# Mutating a minibinder against a Microbacteriaceae nucleotidyltransferase

Target, a nucleotidyltransferase from Microbacteriaceae (possibly one domain of it): MSISYTAEAVTLWVDDDVPSRMVWNGRRWRVSDMPTPLEDLAWSRVTHPPMIRGWRFQATNELGVSFVFDVIWSVSDREWSLVRVYD

Starting minibinder: SEEERRRERRRLLEAAAEIVEELVRRGEGPLSEEESEEISRRRNRIFQRLSPLLDEDSFFEIVELLREIVENPERRRELAEEFRRLVEELKR

A model of the two together, with the target as the first chain:
């Protein structure tokens, strides 16, 4: 498992307040697990979770490749930003 | 407004075509890491803003064709002509 850190804009579709699809690296990714708010994950790992609007989810592309992604909402840029990829 | 949305759509489609045409002008040689990152950032920002302005099938056609252009330098000129045609169709 590798962790890559990035700060790049992605296109994210949110259905019923939950991520469902993403475009990243020129490919379509279908969310393939139950996304977890990053606030919830921060709670499990630290004592002062950040109040950041974000998600961790697994997504699978058309080639059957799956990674886990951390995305956050950038207030300043008004966009979803991919901050970590776990392959 | 609807008119502002159409103008923005056309602007973003043209910006995407300009990326492709820059790639053609650079030829088939490898891009530096810095060049690749700059192109990727421009593409991602365009895609994020363009997606709500196109129907889903049209948007993904743009996404997929641009990826093919990046990944196939030997066919880049041919694919770029196709990309420009698609952009002009969607700008109408």
């Amino acid at each position: 498992m590798s962790i890559s850190y990035t700060a790049e804009a992605v296109t994210l579709w949110v259905d019923d307040d939950v991520p469902s699809r993403m475009v990243w690296n020129g490919r379509r990714w279908r969310v393939s697990d139950m996304p977890t708010p990053l606030e919830d994950l921060a709670w499990s790992r630290v004592t002062h979770p950040p109040m950041i609007r974000g998600w961790r989810f697994q997504a699978t592309n058309e080639l059957g490749v799956s990674f886990v992604f951390d995305v956050i909402w950038s207030v300043s840029d008004r966009e979803w930003s991919l901050v970590r990829v776990y392959d | 407004s609807e008119e502002e949305r159409r103008r923005e759509r056309r602007r973003l489609l043209e910006a995407a075509a300009e990326i492709v045409e820059e790639l053609v002008r650079r030829g088939e040689g490898p891009l530096s890491e810095e060049e690749s990152e700059e192109i990727s950032r421009r593409r991602n920002r365009i895609f994020q803003r363009l997606s709500p302005l196109l129907d889903e099938d049209s948007f993904f056609e743009i996404v997929e064709l641009l990826r093919e252009i990046v990944e196939n330098p030997e066919r880049r000129r041919e694919l770029a002509e196709e990309f420009r045609r698609l952009v002009e169709e969607l700008k109408r």

Every structure and binding outcome here is a computed prediction, not a measurement.

## 1. S51K and F59L

S51K with F59L, set against the starting design, left a large predicted advantage with the start. In the binder, Ser51 on helix 2 had grazed target Thr11 and Trp13, while Phe59 on helix 3 had rested against that tryptophan. The variant could not be placed reliably on the target, and neither mutation could be blamed from this pair alone.

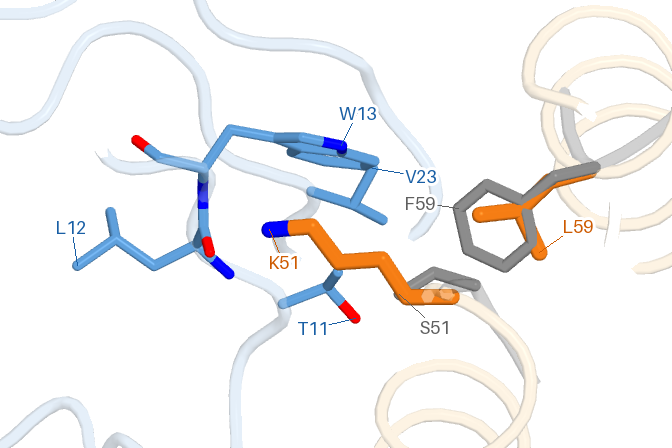
S51K and F59L overlaid on the earlier pose, with old side chains gray, new ones orange and target Thr11, Trp13 and Val23 blue. The close-ups each come from a single predicted structure, whose polar contacts are dashed; a bond that most other predictions lack is treated as absent in the text.

## 2. F59L

Predicted affinity for the F59L variant fell steeply, with no dependable bound structure. This mutation was therefore damaging by itself. Leucine is still hydrophobic, but probably could not replace the broad ring that had lain against target Trp13.

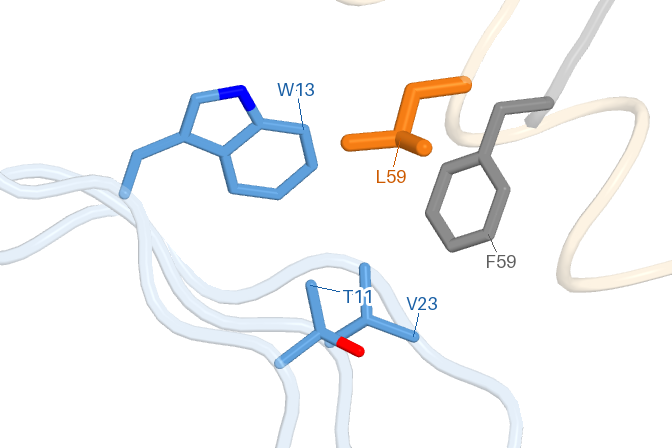
F59L beside target Thr11, Trp13 and Val23.

## 3. F60D and E64W

After F60D and E64W, modeled binding moved sharply downward. Binder Phe60 had covered target Trp13, Val23 and Arg28, whereas Glu64 had only brushed that arginine. No trustworthy complex emerged. A carboxylate on this largely nonpolar patch was plausibly costly, though the bulky new tryptophan may have contributed.

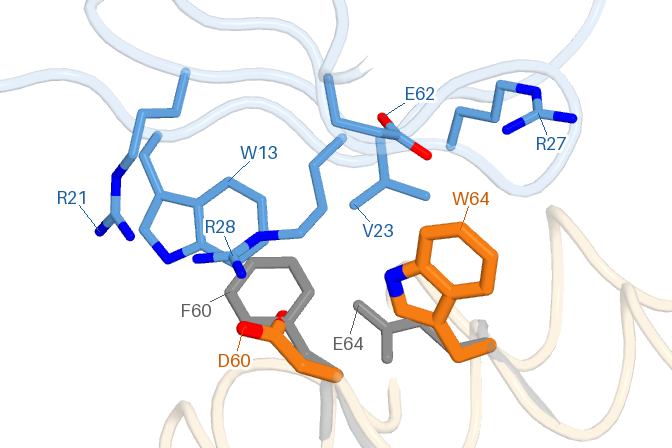
F60D and E64W overlaid on the earlier pose, near target Trp13, Val23 and Arg28.

## 4. S51G and F59M

S51G with F59M lost to the starting design by a wide predicted margin, and its placement was uncertain. Both binder positions had faced target Trp13. Glycine tends to loosen helices, and methionine lacks phenylalanine's flat face, so either could have hurt.

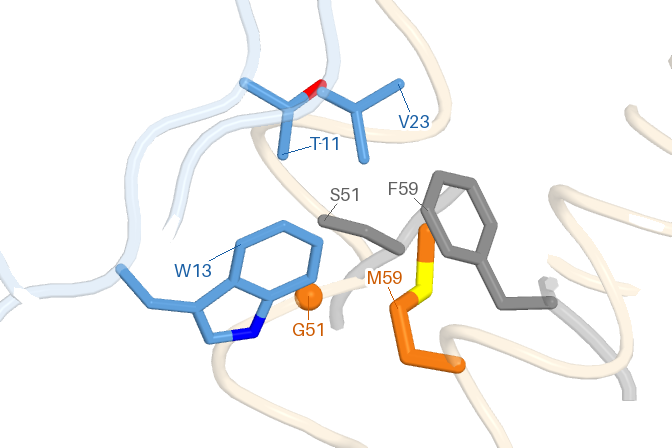
S51G and F59M beside target Thr11, Trp13 and Val23.

## 5. F59M and F60W

Expected affinity for the variant carrying F59M and F60W dropped heavily. Both binder phenylalanines touching target Trp13 were replaced, one by a flexible chain and one by a larger ring. The fit there may have suffered, but no reliable structure showed how.

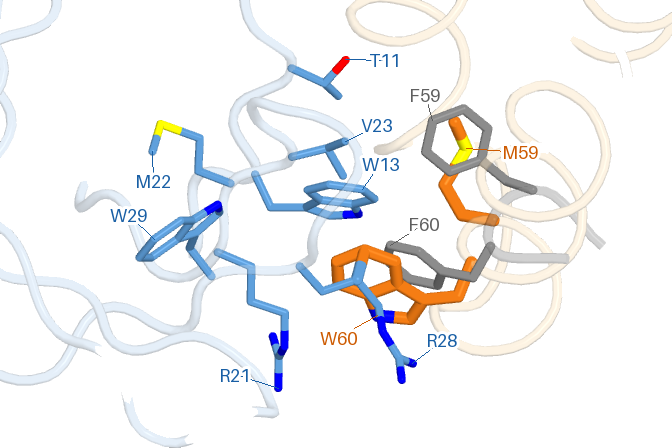
F59M and F60W among target Trp13, Arg21, Val23 and Arg28.

## 6. R67K

With R67K, computed binding moved far below that of the starting design. Binder Arg67 had hydrogen-bonded to the backbone of target Gly26, lain against Arg27 despite their like charges, and formed a salt bridge with Glu62. Lysine kept the charge but gave no convincing complex, suggesting that arginine's flat guanidinium group, with its several hydrogen-bond donors, mattered.

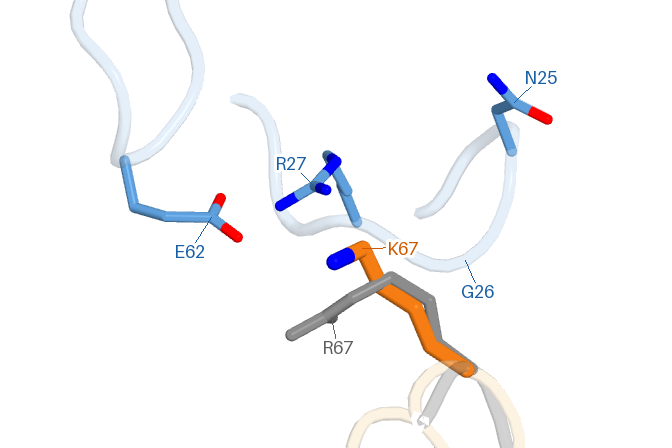
R67K overlaid on the earlier pose, near target Gly26, Arg27 and Glu62.

## 7. I39F and V63N

For I39F with V63N, the predicted comparison strongly favored the starting design. Binder Ile39 had made no steady target contact, while Val63 had sat against target Val23. The variant's position was unresolved. Polar asparagine may have spoiled that hydrophobic pairing, or phenylalanine may have disturbed the binder's own packing.

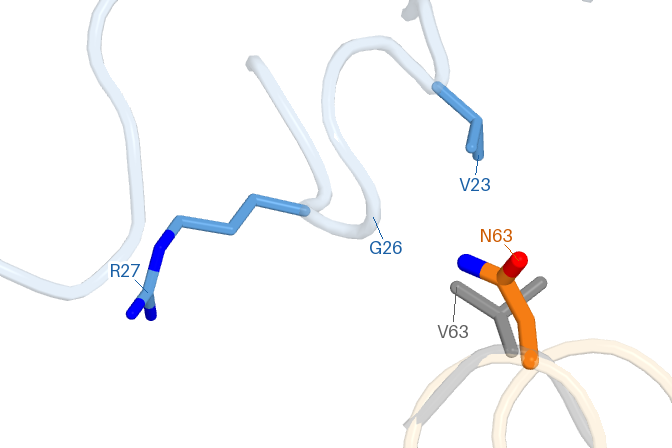
V63N overlaid on the earlier pose, near target Val23, Gly26 and Arg27.

## 8. F47M and F59E

Predicted affinity with F47M and F59E went far down, leaving no credible bound arrangement. Binder Phe47 had only skimmed target Thr11 and Val23. Replacing the ring of binder Phe59 with a charge seemed the likelier cause, given the F59L result, although the two effects were not separated.

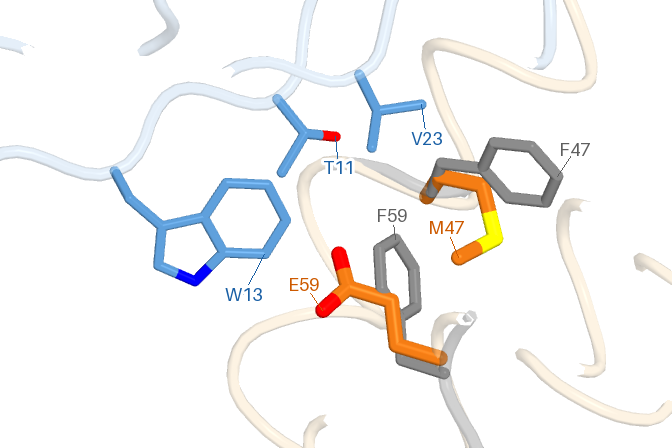
F47M and F59E overlaid on the earlier pose, near target Thr11, Trp13 and Val23.

## 9. Q48N and R67W

After Q48N and R67W, modeled binding fell sharply, and the complex became uncertain. Binder Gln48 had hydrogen-bonded to target Glu79 and the Trp80 backbone, and through its own backbone to Thr11. Asparagine might not reach as far, while tryptophan could not keep the salt bridge to target Glu62.

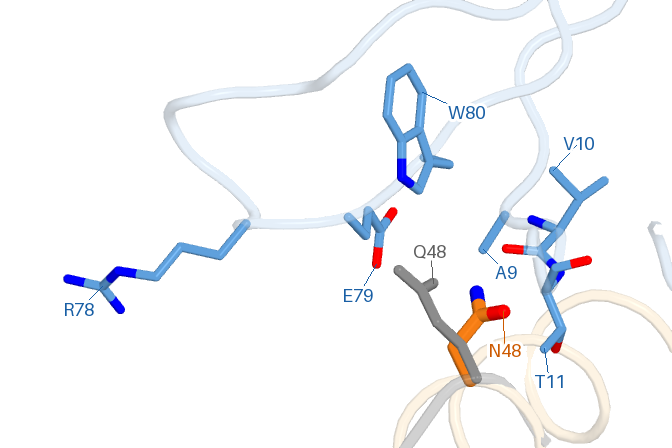
Q48N overlaid on the earlier pose, near target Thr11, Glu79 and Trp80.

## 10. R25E and S51K

R25E with S51K, set against the starting design, took the predicted advantage. Binder Lys51 lay against target Thr11 and Trp13, which serine had scarcely reached; lysine's long hydrocarbon stem suits an aromatic neighbor. Binder Asn44 also gained hydrogen bonds to target Asn25, and Gln48 met target Val10.

Binder position 25, on helix 1, had no steady target contact before or after, but its charge reversal could have helped indirectly. Both mutations were carried forward in the best design so far.

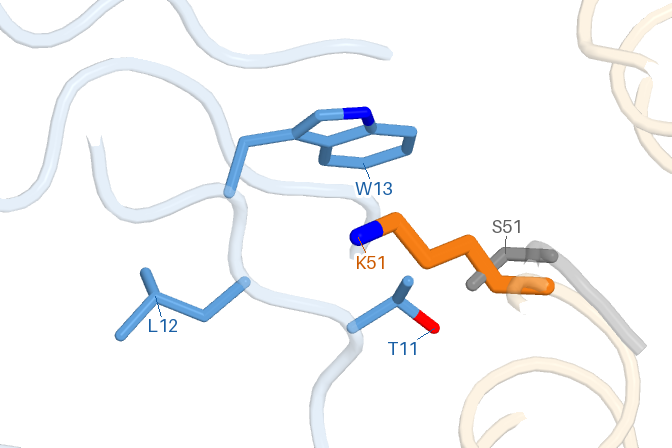
S51K beside target Thr11, Leu12 and Trp13.

## 11. N44Y and F60Y

Predicted affinity with N44Y and F60Y sank far below that of the best design so far. Binder Asn44 had hydrogen-bonded to target Glu8 and Asn25 and touched Ala9. Tyrosine may have been too large there, or the hydroxyl added at binder position 60 may have fitted poorly. No reliable structure distinguished these possibilities.

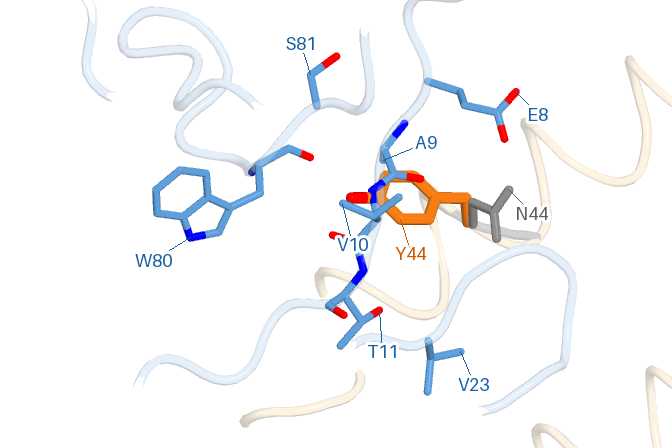
N44Y overlaid on the earlier pose, near target Glu8, Ala9 and Val10.

## 12. E71K

After E71K, computed binding moved steeply downward, with no well-defined complex. Binder Glu71 had formed a salt bridge with target Arg27. Reversing its charge probably turned attraction into repulsion, in a spot where binder Arg67 already added positive charge.

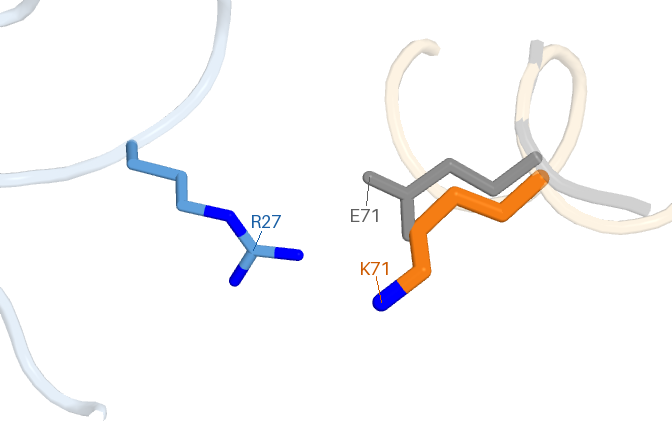
E71K overlaid on the earlier pose, near target Arg27.

## 13. N44H and F59M

N44H with F59M trailed the best design so far by a large predicted margin and could not be positioned with confidence. Histidine may have disrupted the hydrogen bonds to target Glu8 and Asn25, while methionine removed the ring lying on Thr11 and Trp13. Their shares of the loss were unclear.

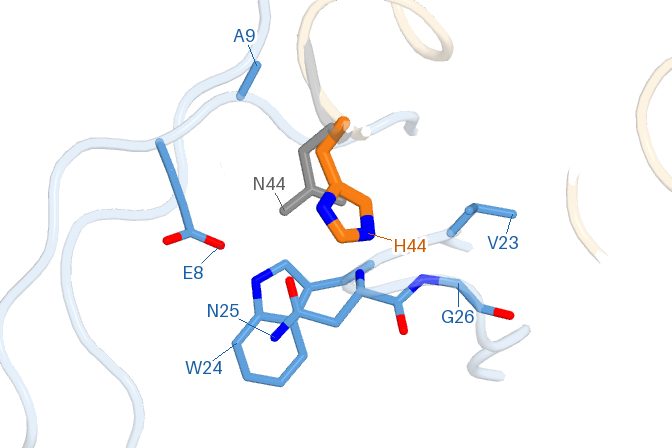
N44H overlaid on the earlier pose, near target Glu8, Ala9 and Asn25.

## 14. A17L and E64D

Predicted affinity for the variant with A17L and E64D rose greatly. Binder Glu64 had by now formed a salt bridge with target Arg28, and the shorter aspartate kept it. Position 17, on helix 1, still made no steady target contact. Elsewhere, binder Arg43 gained a hydrogen bond to the target's Asn25 backbone and contact with Gly26, while Phe60 lost touch with target Val23.

Contacts at the mutated positions did not explain the gain. Leucine may have firmed up the fold, or aspartate may have shifted the binder's seating. Both were carried forward.

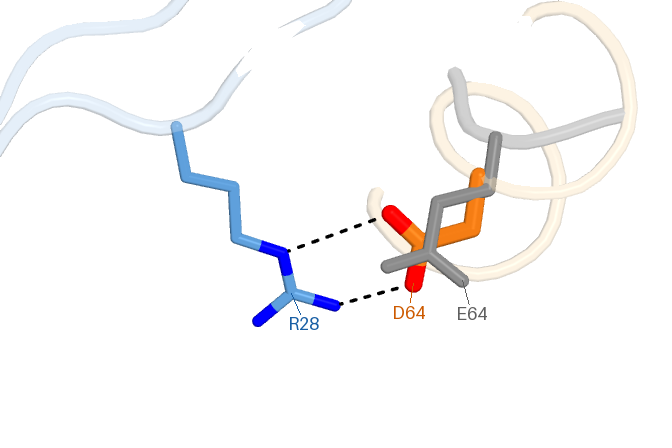
E64D beside target Arg28.

## 15. R67A

With R67A, modeled binding moved far below that of the best design so far. Alanine only grazed target Gly26, giving up the backbone hydrogen bond, the contact with Arg27 and the salt bridge with Glu62. Binder Arg43 and Asn44 also lost hydrogen bonds to target Asn25. New ones, from binder Ser40 to target Asn25 and from binder Asn44 to target Glu8, apparently did not compensate.

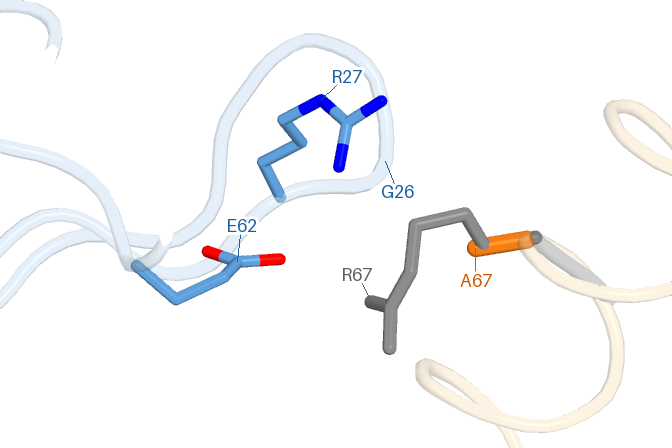
R67A beside target Gly26, Arg27 and Glu62.

## 16. F60M

F60M against the best design so far was roughly a tie in predicted binding. Methionine kept the contacts with target Trp13 and Arg28 and also reached Val23, suggesting that a well-fitting hydrophobic side chain could serve here without a ring. The mutation was not kept.

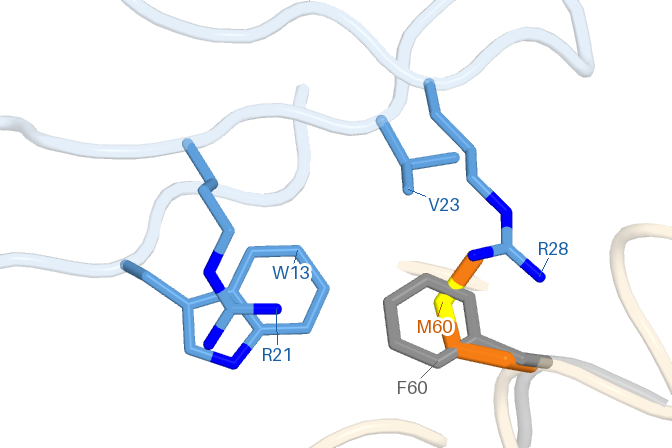
F60M among target Trp13, Val23 and Arg28.

## 17. S40N

Predicted affinity for the S40N variant went up. Binder Ser40 had made only glancing contact with target Asn25, whereas the larger asparagine settled against it, plausibly fitting this polar loop better. Binder Glu56 also gained a hydrogen bond to target Trp13. The mutation was kept.

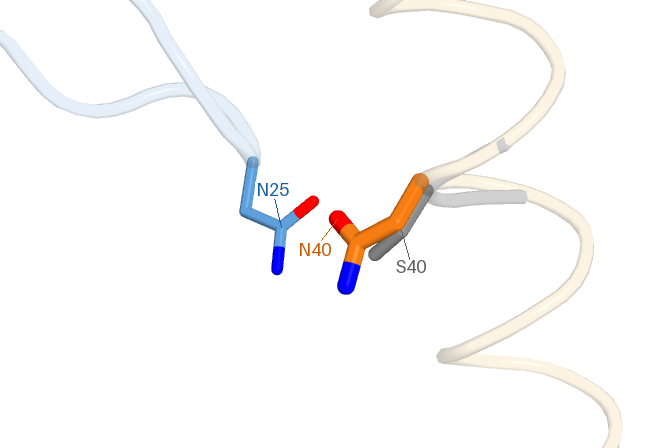
S40N beside target Asn25.

## The final design

The best design overall came from variant 17 and carried A17L, R25E, S40N, S51K and E64D. It was predicted to bind far better than the start, with a confidently modeled interface.

Final sequence: SEEERRRERRRLLEAALEIVEELVERGEGPLSEEESEEINRRRNRIFQRLKPLLDEDSFFEIVDLLREIVENPERRRELAEEFRRLVEELKR

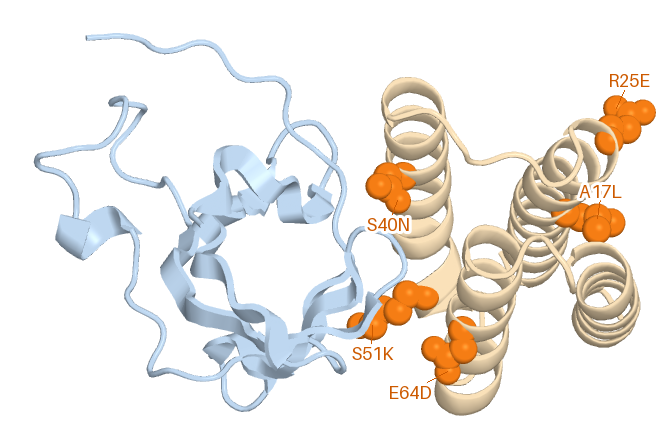
The final complex, with the target pale blue, the binder pale orange and side chains that differ from the start as orange spheres.

## What this target wants from a binder

On binder helix 3, the predictions favored hydrophobic cover for target Trp13 and Val23: phenylalanine at 59, phenylalanine or methionine at 60, and probably valine at 63. Around these, binder Glu56, Asp64 and Glu71 paired with target Arg21, Arg28 and Arg27 respectively, while binder Arg67 engaged target Gly26 and Glu62.

On helix 2, they favored polar Asn40, Arg43 and Asn44 around target Asn25, Gln48 and Arg49 at target Glu79, and the long Lys51 across target Thr11 and Trp13. Of these, only Asn40 was tested alone.

The predictions argued most clearly against leucine at binder position 59, lysine or alanine at 67, and charge reversal at 71. Paired mutations also cautioned, less conclusively, against acidic or small polar residues in the hydrophobic patch and against rings at 44.